The target was KhpA, a small bacterial RNA-binding protein, and the sequence used may represent a single domain of it: MEQLITTIAKAIVDHPDEVKVNREEKKGEIVYTLSVHQDDIGKVIGKQGRIAKAIRTVVYAAASGKSMRVTLKIND

The starting binder was an antibody Fv: VH: EVKLEESGGGLVQPGGSMKLSCAASGFTFSSNSMDWVRQSPEKGLEWVAEIEKTKKGIAIHYAESVKGRFTVSRDDSKSSVYLQMNSLRAEDTGIYYCSGTAFLYWGQGTLVTVSA VL: QVVLTQSPGIMSASPGEKVTITCSASSSVDNMYWFQQKPGTSPKLWIYSTSNYASGVPARFRGSGSGTSYSLTISRMEAEDAATYYCQQEETLPRTFGGGTKLEIK

Folding the sequences together gives this model.
Amino acid sequence: MEQLITTIAKAIVDHPDEVKVNREEKKGEIVYTLSVHQDDIGKVIGKQGRIAKAIRTVVYAAASGKSMRVTLKIND
Amino acid sequence: EVKLEESGGGLVQPGGSMKLSCAASGFTFSSNSMDWVRQSPEKGLEWVAEIEKTKKGIAIHYAESVKGRFTVSRDDSKSSVYLQMNSLRAEDTGIYYCSGTAFLYWGQGTLVTVSA
Amino acid sequence: QVVLTQSPGIMSASPGEKVTITCSASSSVDNMYWFQQKPGTSPKLWIYSTSNYASGVPARFRGSGSGTSYSLTISRMEAEDAATYYCQQEETLPRTFGGGTKLEIK
């Protein structure tokens, strides 16, 4: 899952070397944290939301029957 | 730390003019979109304008209610965005927020009161 | 323009109660955004792109929906969740906000 999120983000951002994904397990919930370069934050959050939409689609398909939450960490 | 600080609000008569400023720090201003959003008890949150620097130049959009009266601009060397407001009306009264990076960052707002 | 209608306009919830706030769009949008605002402060991005969460948003918050129907759910209300919540679409011009839902703690 981390590798898949990383691959999607790296394909879209301008600074693929700054993409980092951390996985944490908290009280039966898996939380993925995505970090990107400050110049790429708008691509994650913004009006097209391509990275967030792609990640949500993949996480939802893979998490059938499990609770999963993606949290995108803002650089700084 | 990202900071946005609006200034220039105050009391103005209908038909008057006012210029708002928003100073930004703590992020790469030139690669981020900037928006003006206003808030009033009657209309809640209302998007006013956006300004984005793209590779093809500057893209600017306005809400229909302010088009022709308001002008948004940016100065990347000062990490600042401005809102020139002309022909002000009572319905323009509200708190004006500067917001950046797809509405992630918000200033504290500056109050604009348009009253006879 | 896309008109966003939030329901309810105001509600109260006891600690531990499940809360659901809805946002209905006048035409289909791909994503919904949610902002939390407390009195005397600026709005805060809370949920972006329907079901992704800003840093610091508690796990009890969930966003969901598609098309014209979106919701924000709190699984167990806490006192700190008392605020006004706004939905927003930013995929088409003009960018539009819902009218807000004021959530109070009992």
């Amino acid at each position: 899952m981390e590798q898949l999120i990383t691959t999607i983000a790296k394909a879209i951002v301008d600074h693929p070397d700054e993409v980092k994904v951390n996985r944490e397990e908290k009280k039966g919930e898996i939380v993925y944290t995505l970090s990107v370069h400050q110049d790429d934050i708008g691509k994650v959050i913004g009006k097209q939301g391509r990275i967030a939409k792609a990640i949500r689609t993949v996480v939802y398909a893979a998490a059938s029957g499990k609770s999963m939450r993606v949290t995108l960490k803002i650089n700084d | 730390e990202v900071k946005l600080e609006e200034s220039g609000g105050g009391l103005v008569q209908p038909g008057g003019s006012m210029k708002l400023s928003c100073a930004a720090s703590g992020f790469t201003f030139s690669s981020n979109s900037m928006d003006w959003v206003r808030q009033s008890p009657e209309k809640g949150l209302e998007w006013v304008a956006e300004i984005e620097k793209t590779k093809k130049g500057i893209a600017i959009h306005y809400a229909e209610s302010v088009k022709g009266r308001f002008t948004v601009s940016r100065d990347d060397s000062k990490s600042s965005v401005y809102l020139q407001m002309n022909s002000l009306r009572a319905e323009d009264t509200g708190i004006y927020y500067c917001s950046g990076t797809a509405f992630l960052y918000w200033g504290q707002g500056t109050l604009v009161t348009v009253s006879a | 323009q896309v008109v966003l209608t939030q329901s309810p306009g105001i509600m109260s919830a006891s600690p531990g109660e499940k809360v659901t706030i809805t946002c209905s769009a006048s035409s289909s949008v791909d994503n919904m955004y949610w902002f939390q605002q407390k009195p005397g402060t600026s709005p805060k991005l809370w949920i972006y792109s329907t079901s992704n969460y800003a840093s610091g948003v508690p796990a009890r918050f969930r966003g969901s929906g598609s098309g014209t129907s979106y919701s924000l759910t709190i699984s167990r209300m806490e006192a700190e969740d008392a605020a006004t919540y706004y939905c927003q679409q930013e995929e088409t011009l003009p960018r539009t906000f819902g009218g807000g839902t004021k959530l109070e703690i009992k």

Residues were numbered sequentially along each chain, without an antibody numbering scheme. The site on KhpA combined a largely helical stretch, from Gln38 to Tyr60, with a strand running from Met68 to Lys73 and a few neighbouring residues. It presented nonpolar side chains such as Ile41, Ile45, Leu72 and Ile74 alongside charged ones such as Asp39, Lys47, Lys53 and Arg56. In the starting complex, the heavy chain met the Gln38 to Lys47 segment and Ile74, while the light chain shared Ile45 and Lys47 and extended to Arg56 and the strand. All structures and binding effects described here were computational predictions, not measurements.

Each mutant was compared with its parent, the best design available at that point. The binder bearing light-chain p.Ala54Ile was predicted to stick to KhpA better than the starting design. In CDR-L2, alanine had only grazed target Thr71, whereas the longer, branched isoleucine also came within reach of Ile45, Leu72 and Ile74. Adjacent light-chain Ser55 gained hydrogen bonds to the backbone of target Leu72 and Ile74, and light-chain Asp30 gained a backbone hydrogen bond to target Arg56. Light-chain Val57 and Pro58 lost theirs to target Arg69. Isoleucine may thus have helped seat the loop along the strand, and this mutant became the parent.

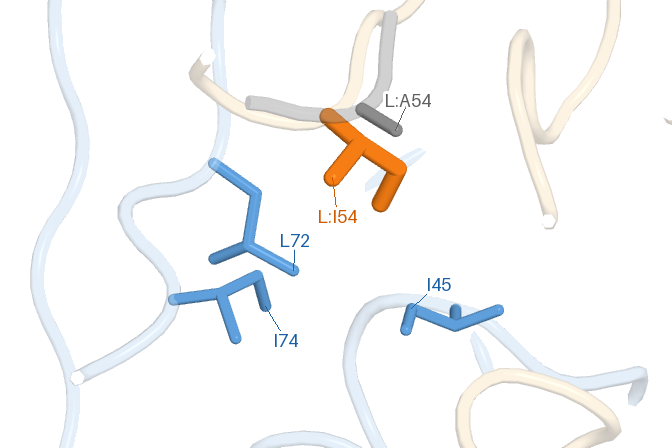
Light-chain p.Ala54Ile, with the old side chain in gray, the new one in orange, and target Ile45, Leu72 and Ile74 in blue. Only one of the repeated predictions is pictured each time, with dashes for its possible hydrogen bonds; only those that persist from model to model count as bonds in the text.

For light-chain p.Ile54Tyr, the prediction was far worse binding than the parent's. The complex could not be modelled with confidence, so no contacts could be assigned to tyrosine. Its large, rigid ring and hydroxyl were plausibly a poor match for the nonpolar space that isoleucine occupied beside target Ile45, Leu72 and Ile74. Isoleucine was retained.

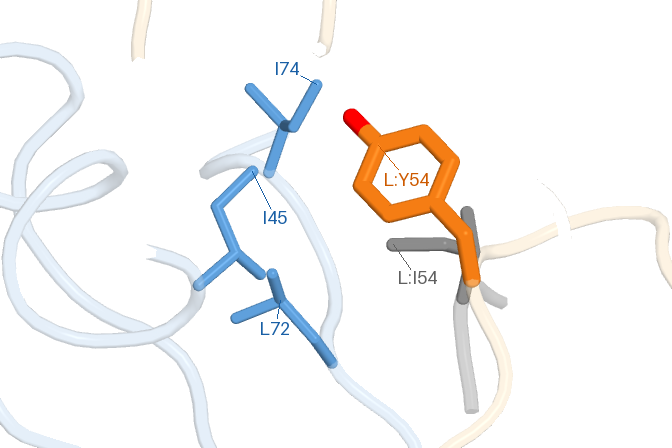
Light-chain p.Ile54Tyr beside target Ile45, Leu72 and Ile74.

Heavy-chain p.Thr101Asp and light-chain p.Ser49Arg, applied together, yielded a far looser predicted binder. In the parent, Thr101 of CDR-H3 rested against target Ile41, and the backbone of Ser49 in CDR-L2 hydrogen-bonded to target Arg56. No reliable arrangement emerged for the mutant. Aspartate may have placed a charge against a nonpolar surface, and arginine may have brought bulk and positive charge to an already basic region. These possibilities could not be separated, and neither mutation was kept.

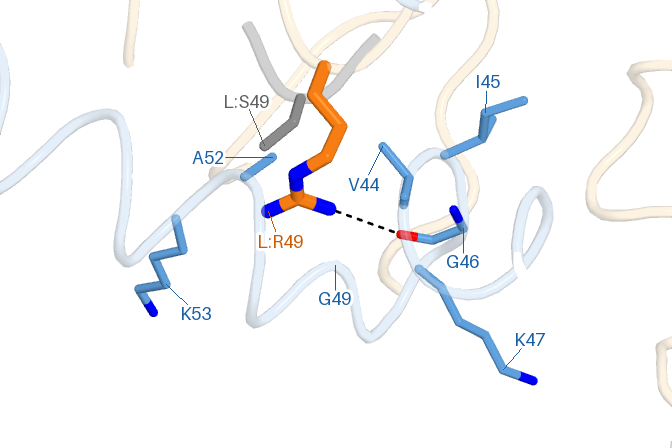
Light-chain p.Ser49Arg with target residues including Ile45, Lys47, Ala52 and Lys53.

With heavy-chain p.Gly26Ala present, the binder's computed hold on KhpA stayed about the same. The backbone of this CDR-H1 glycine had hydrogen-bonded to target Gln38, whereas alanine made no persistent contact. The bond therefore appeared to contribute little, and the parent was retained.

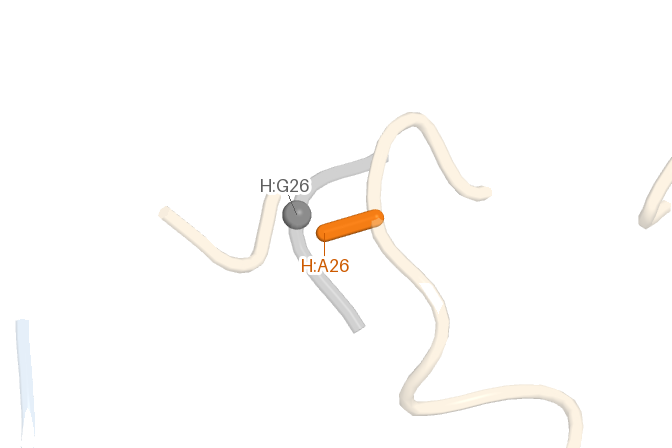
Heavy-chain p.Gly26Ala, with no target residue near enough to be drawn.

With heavy-chain p.Leu104Ile and light-chain p.Asp30Gln, the binder was predicted to grip the target worse than the parent did. In CDR-H3, isoleucine preserved leucine's packing against target Ile45 and Ile74 and added Ile41. In CDR-L1, neutral glutamine merely brushed target Lys53, giving up aspartate's salt bridge to it and the backbone hydrogen bond to Arg56. Light-chain Thr50 also left target Arg56, and light-chain Ser55 lost its bonds to the target backbone. Light-chain Val57 and Pro58 regained their bonds to target Arg69, and light-chain Arg95 settled against target Lys47. Losing an acidic partner for the basic helix was a plausible cause, although neither mutation was tested alone. Both were discarded.

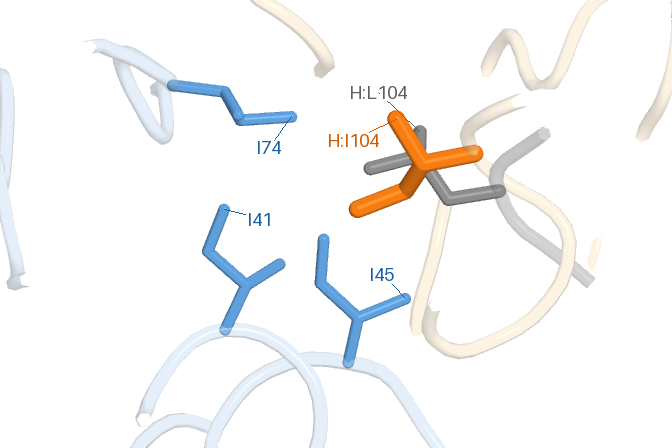
Heavy-chain p.Leu104Ile beside target Ile41, Ile45 and Ile74.

The binder bearing heavy-chain p.Leu104Trp and light-chain p.Ile54Thr was expected to stick far worse than the parent. Both original residues had bordered target Ile45 and Ile74, and the mutant gave no trustworthy model of the complex. Tryptophan may have crowded this shared patch, or the smaller, more polar threonine may have covered it poorly. The effect could not be assigned to either, and the parent was kept.

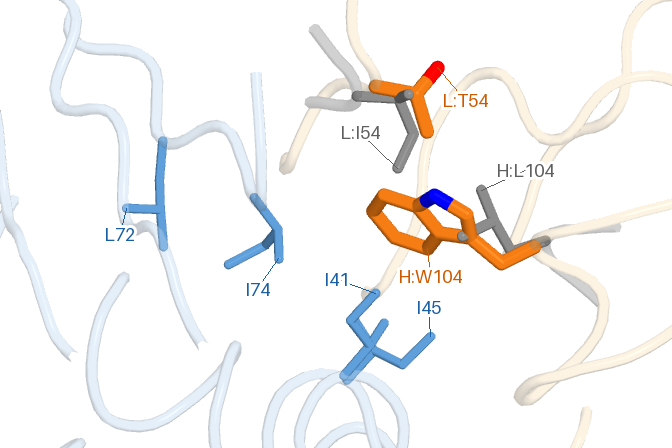
Heavy-chain p.Leu104Trp and light-chain p.Ile54Thr with target Ile41, Ile45, Leu72 and Ile74.

For heavy-chain p.Ser31Thr, the prediction was no appreciable difference. Serine in CDR-H1 had hydrogen-bonded to target Asp39, but threonine, despite retaining a hydroxyl, made only a glancing contact. Elsewhere, light-chain Ile54 packed more closely against target Ile74. These changes were presumably either minor or offsetting, and the mutation was not carried forward.

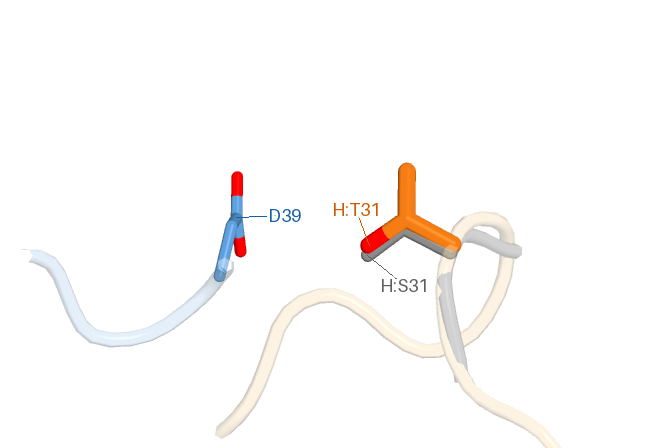
Heavy-chain p.Ser31Thr beside target Asp39.

Heavy-chain p.Thr28Asn yielded a binder computed to be roughly equivalent to the parent. At this CDR-H1 position, asparagine reproduced both the hydrogen bond and the packing that threonine had made with target Asp39. One small hydrogen-bond donor apparently served the carboxylate as well as another, and threonine remained.

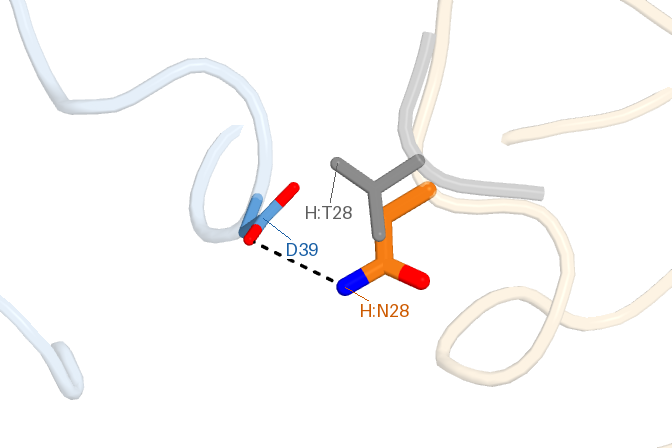
Heavy-chain p.Thr28Asn beside target Asp39.

When light-chain p.Tyr48Phe was present, the predicted hold on KhpA tightened. This framework tyrosine had lain against target Val44, Ile45, Ala52 and Leu72. Phenylalanine kept all of these but Ala52, and light-chain Ile54 now packed against target Ile74. Because the two rings differ only by a hydroxyl, the gain probably came from removing a polar group from nonpolar surroundings, where it had no hydrogen bond with the target to repay the loss of water. This mutant became the parent.

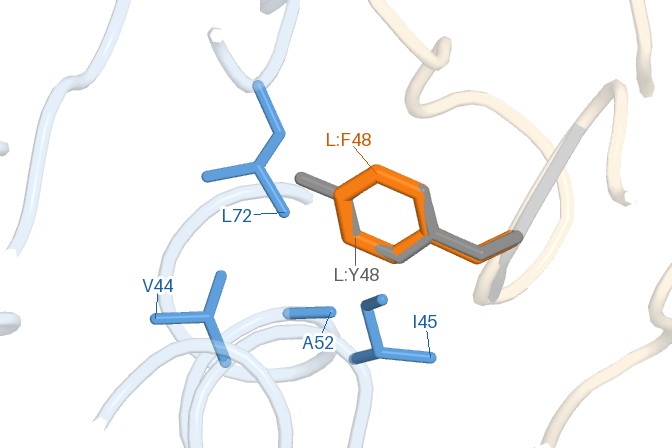
Light-chain p.Tyr48Phe among target Val44, Ile45, Ala52 and Leu72.

With heavy-chain p.Glu50Asp, the modelled binder gripped the target about as well as the parent. Glutamate in CDR-H2 had formed a salt bridge with target Lys47, whereas aspartate, shorter by a methylene, made no lasting contact. The packing of light-chain Ile54 against target Ile74 also lapsed. These losses did not explain the unchanged outcome, though they suggested that the bridge was dispensable. Glutamate was retained.

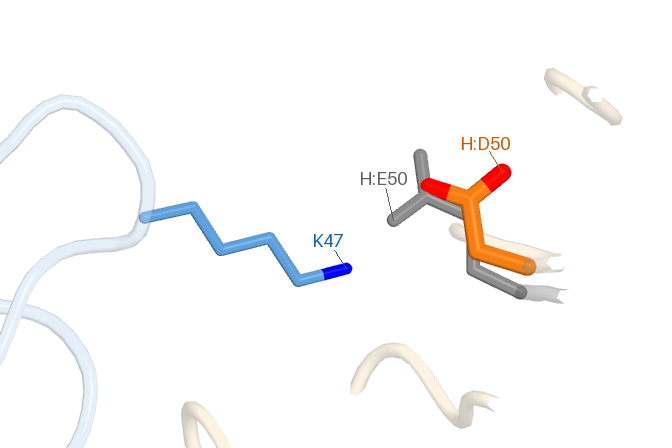
Heavy-chain p.Glu50Asp beside target Lys47.

The binder bearing heavy-chain p.Ala102Gln was predicted to stick about as well as the parent. Alanine in CDR-H3 had rested on target Ile45, and glutamine extended this contact to Gly42 and Gly46. There was evidently room for a longer side chain, but laying a polar amide over these glycines seemed to offer no net benefit. The mutation was not kept.

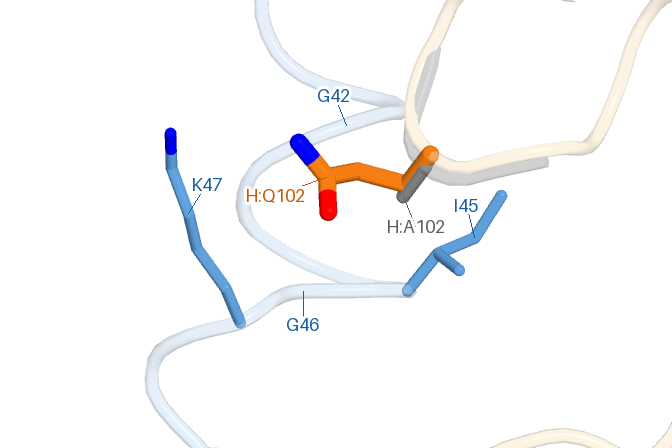
Heavy-chain p.Ala102Gln with target Gly42, Ile45, Gly46 and Lys47.

For light-chain p.Asn31Glu combined with light-chain p.Ile54Ala, the prediction was worse binding. In CDR-L1, glutamate replaced asparagine's hydrogen bond to target Arg56 with a salt bridge, and heavy-chain Glu52 gained a salt bridge to target Lys47. Alanine, however, surrendered isoleucine's packing against target Ile74 and only skimmed Thr71 and Leu72. Since isoleucine alone had earlier outperformed alanine, the reversion was the likelier cause, although the effect of glutamate remained unresolved. The parent was retained.

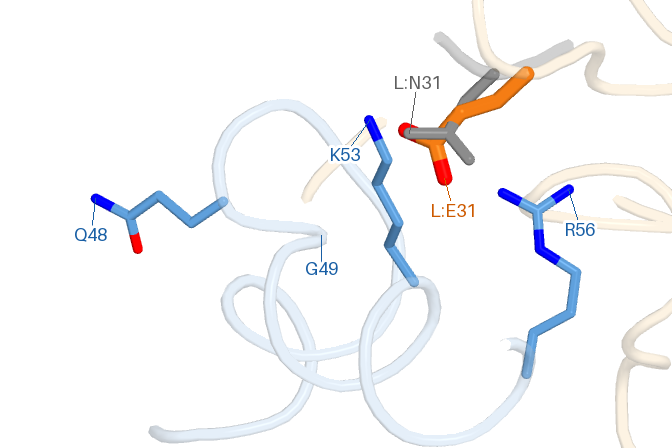
Light-chain p.Asn31Glu with target Gln48, Gly49, Lys53 and Arg56.

Light-chain p.Glu90Asp yielded a binder of about the same predicted strength as the parent. Glutamate in CDR-L3 had leaned against target Lys47, while the shorter aspartate lay only marginally in contact with Gly46 and Lys47. With the charge preserved, close packing here appeared to matter little. The mutation was not adopted.

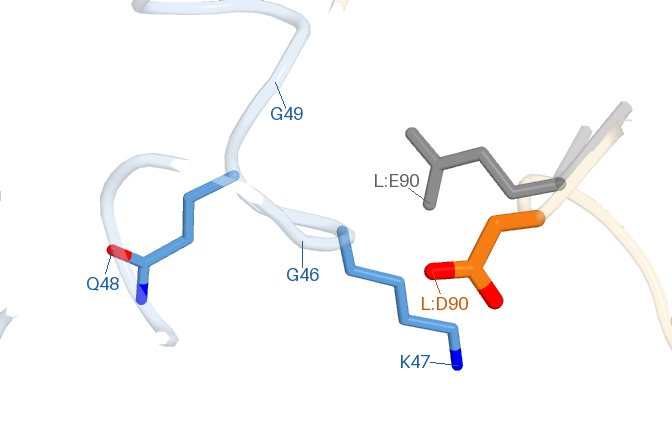
Light-chain p.Glu90Asp beside target Gly46, Lys47, Gln48 and Gly49.

With heavy-chain p.Leu104Tyr present, the computed hold was essentially unchanged. Tyrosine covered target Ile45 and Ile74, as leucine had, and also reached Ile41. Light-chain Ser55 gained packing against target Lys73, while light-chain Ile54 lost its packing against target Ile74. An aromatic ring could therefore be accommodated, but its broader contact brought no evident advantage, and the parent stood.

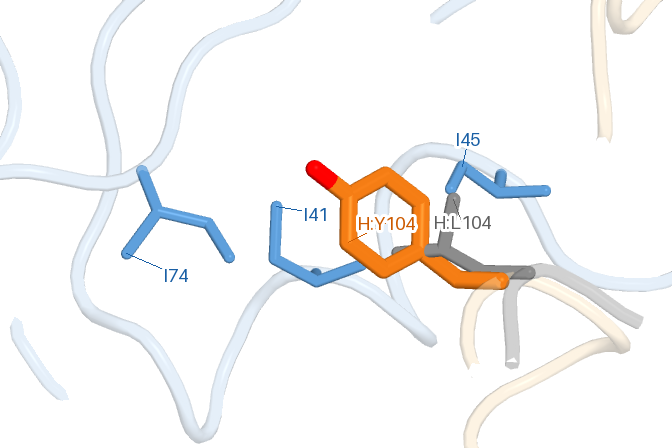
Heavy-chain p.Leu104Tyr beside target Ile41, Ile45 and Ile74.

With heavy-chain p.Leu104Ala and light-chain p.Asn52Leu, the binder was predicted to grip KhpA better than the parent did. Alanine largely withdrew from target Ile45 and Ile74, while neighbouring heavy-chain Tyr105 gained a hydrogen bond to the backbone of target Ile74. In CDR-L2, leucine packed against target Ala52, Ile55 and Val70, which asparagine had scarcely reached. Light-chain Ser55 and Ala59 also gained packing against target Lys73 and Arg69, respectively. Leucine plausibly suited the nonpolar surface between helix and strand better than an amide, and alanine may have let CDR-H3 settle differently. Neither could be credited alone, and both passed into the new parent.

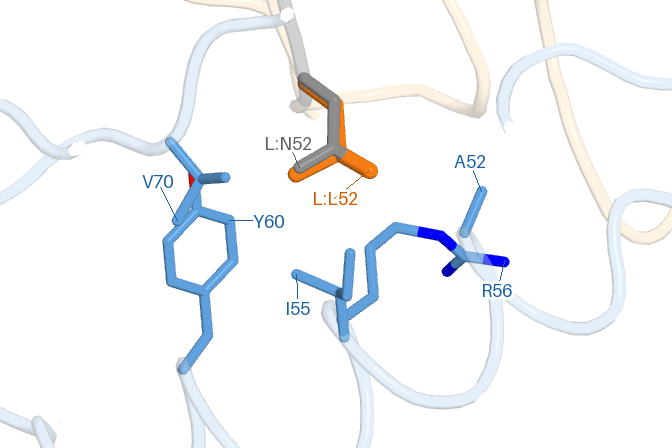
Light-chain p.Asn52Leu with target Ala52, Ile55, Arg56, Tyr60 and Val70.

The binder bearing light-chain p.Ser51Ile was predicted to stick better than the parent. Serine in CDR-L2 had made only slight contact with target Arg56 and Tyr60, whereas isoleucine packed against both and against Val59. Light-chain Asp30 switched its salt bridge from target Lys53 to Arg56, and that arginine lost its hydrogen bonds with light-chain Asn31 and the backbone of light-chain Ser49. Burial of nonpolar helix surface, perhaps helped by the relocated bridge, apparently outweighed those losses. The mutation was kept.

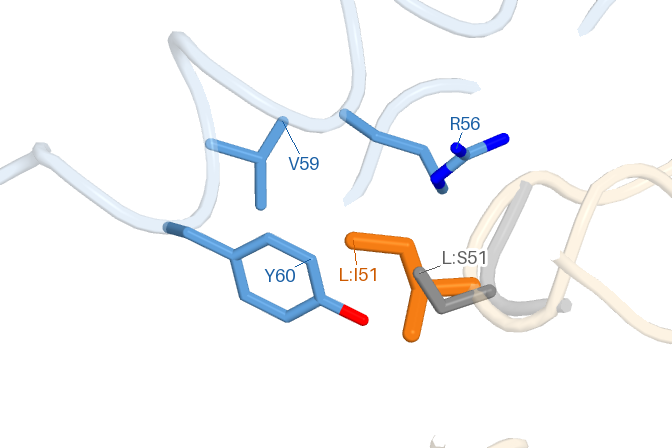
Light-chain p.Ser51Ile beside target Arg56, Val59 and Tyr60.

This mutant was the best design overall, with a confidently modelled interface and far better predicted binding than the starting Fv. It carried heavy-chain p.Leu104Ala together with light-chain p.Tyr48Phe, p.Ser51Ile, p.Asn52Leu and p.Ala54Ile: VH: EVKLEESGGGLVQPGGSMKLSCAASGFTFSSNSMDWVRQSPEKGLEWVAEIEKTKKGIAIHYAESVKGRFTVSRDDSKSSVYLQMNSLRAEDTGIYYCSGTAFAYWGQGTLVTVSA VL: QVVLTQSPGIMSASPGEKVTITCSASSSVDNMYWFQQKPGTSPKLWIFSTILYISGVPARFRGSGSGTSYSLTISRMEAEDAATYYCQQEETLPRTFGGGTKLEIK

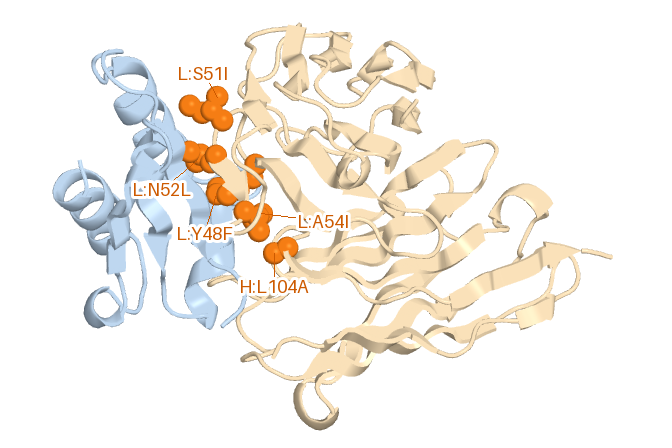
The whole final complex, with KhpA in pale blue, the binder in pale orange, and side chains that differ from the starting design as orange spheres.

Taken together, the predictions favoured nonpolar side chains in and beside CDR-L2. On the light chain, these were phenylalanine at position 48 against target Val44, Ile45 and Leu72, isoleucine at 51 against Arg56, Val59 and Tyr60, and isoleucine at 54 against Ile74. Leucine at light-chain 52, facing target Ala52, Ile55 and Val70, was favoured in combination with alanine at heavy-chain 104. In the final model, this packing accompanied backbone pairing of light-chain Tyr53 and Ser55 with the target strand, and an acidic light-chain residue 30 opposite the basic helix.

The predictions were largely indifferent to conservative changes around target Gln38, Asp39 and Lys47, and to extra contact from glutamine at heavy-chain 102 or tyrosine at heavy-chain 104. They disfavoured alanine and especially tyrosine at light-chain 54. On the weaker evidence of paired mutations, they also argued against new charges at heavy-chain 101 and light-chain 49, tryptophan at heavy-chain 104 with threonine at light-chain 54, and isoleucine at heavy-chain 104 with loss of the light-chain Asp30 charge. Above all, they favoured hydrophobic side chains sized to fit the surface where the helices of KhpA meet its strand.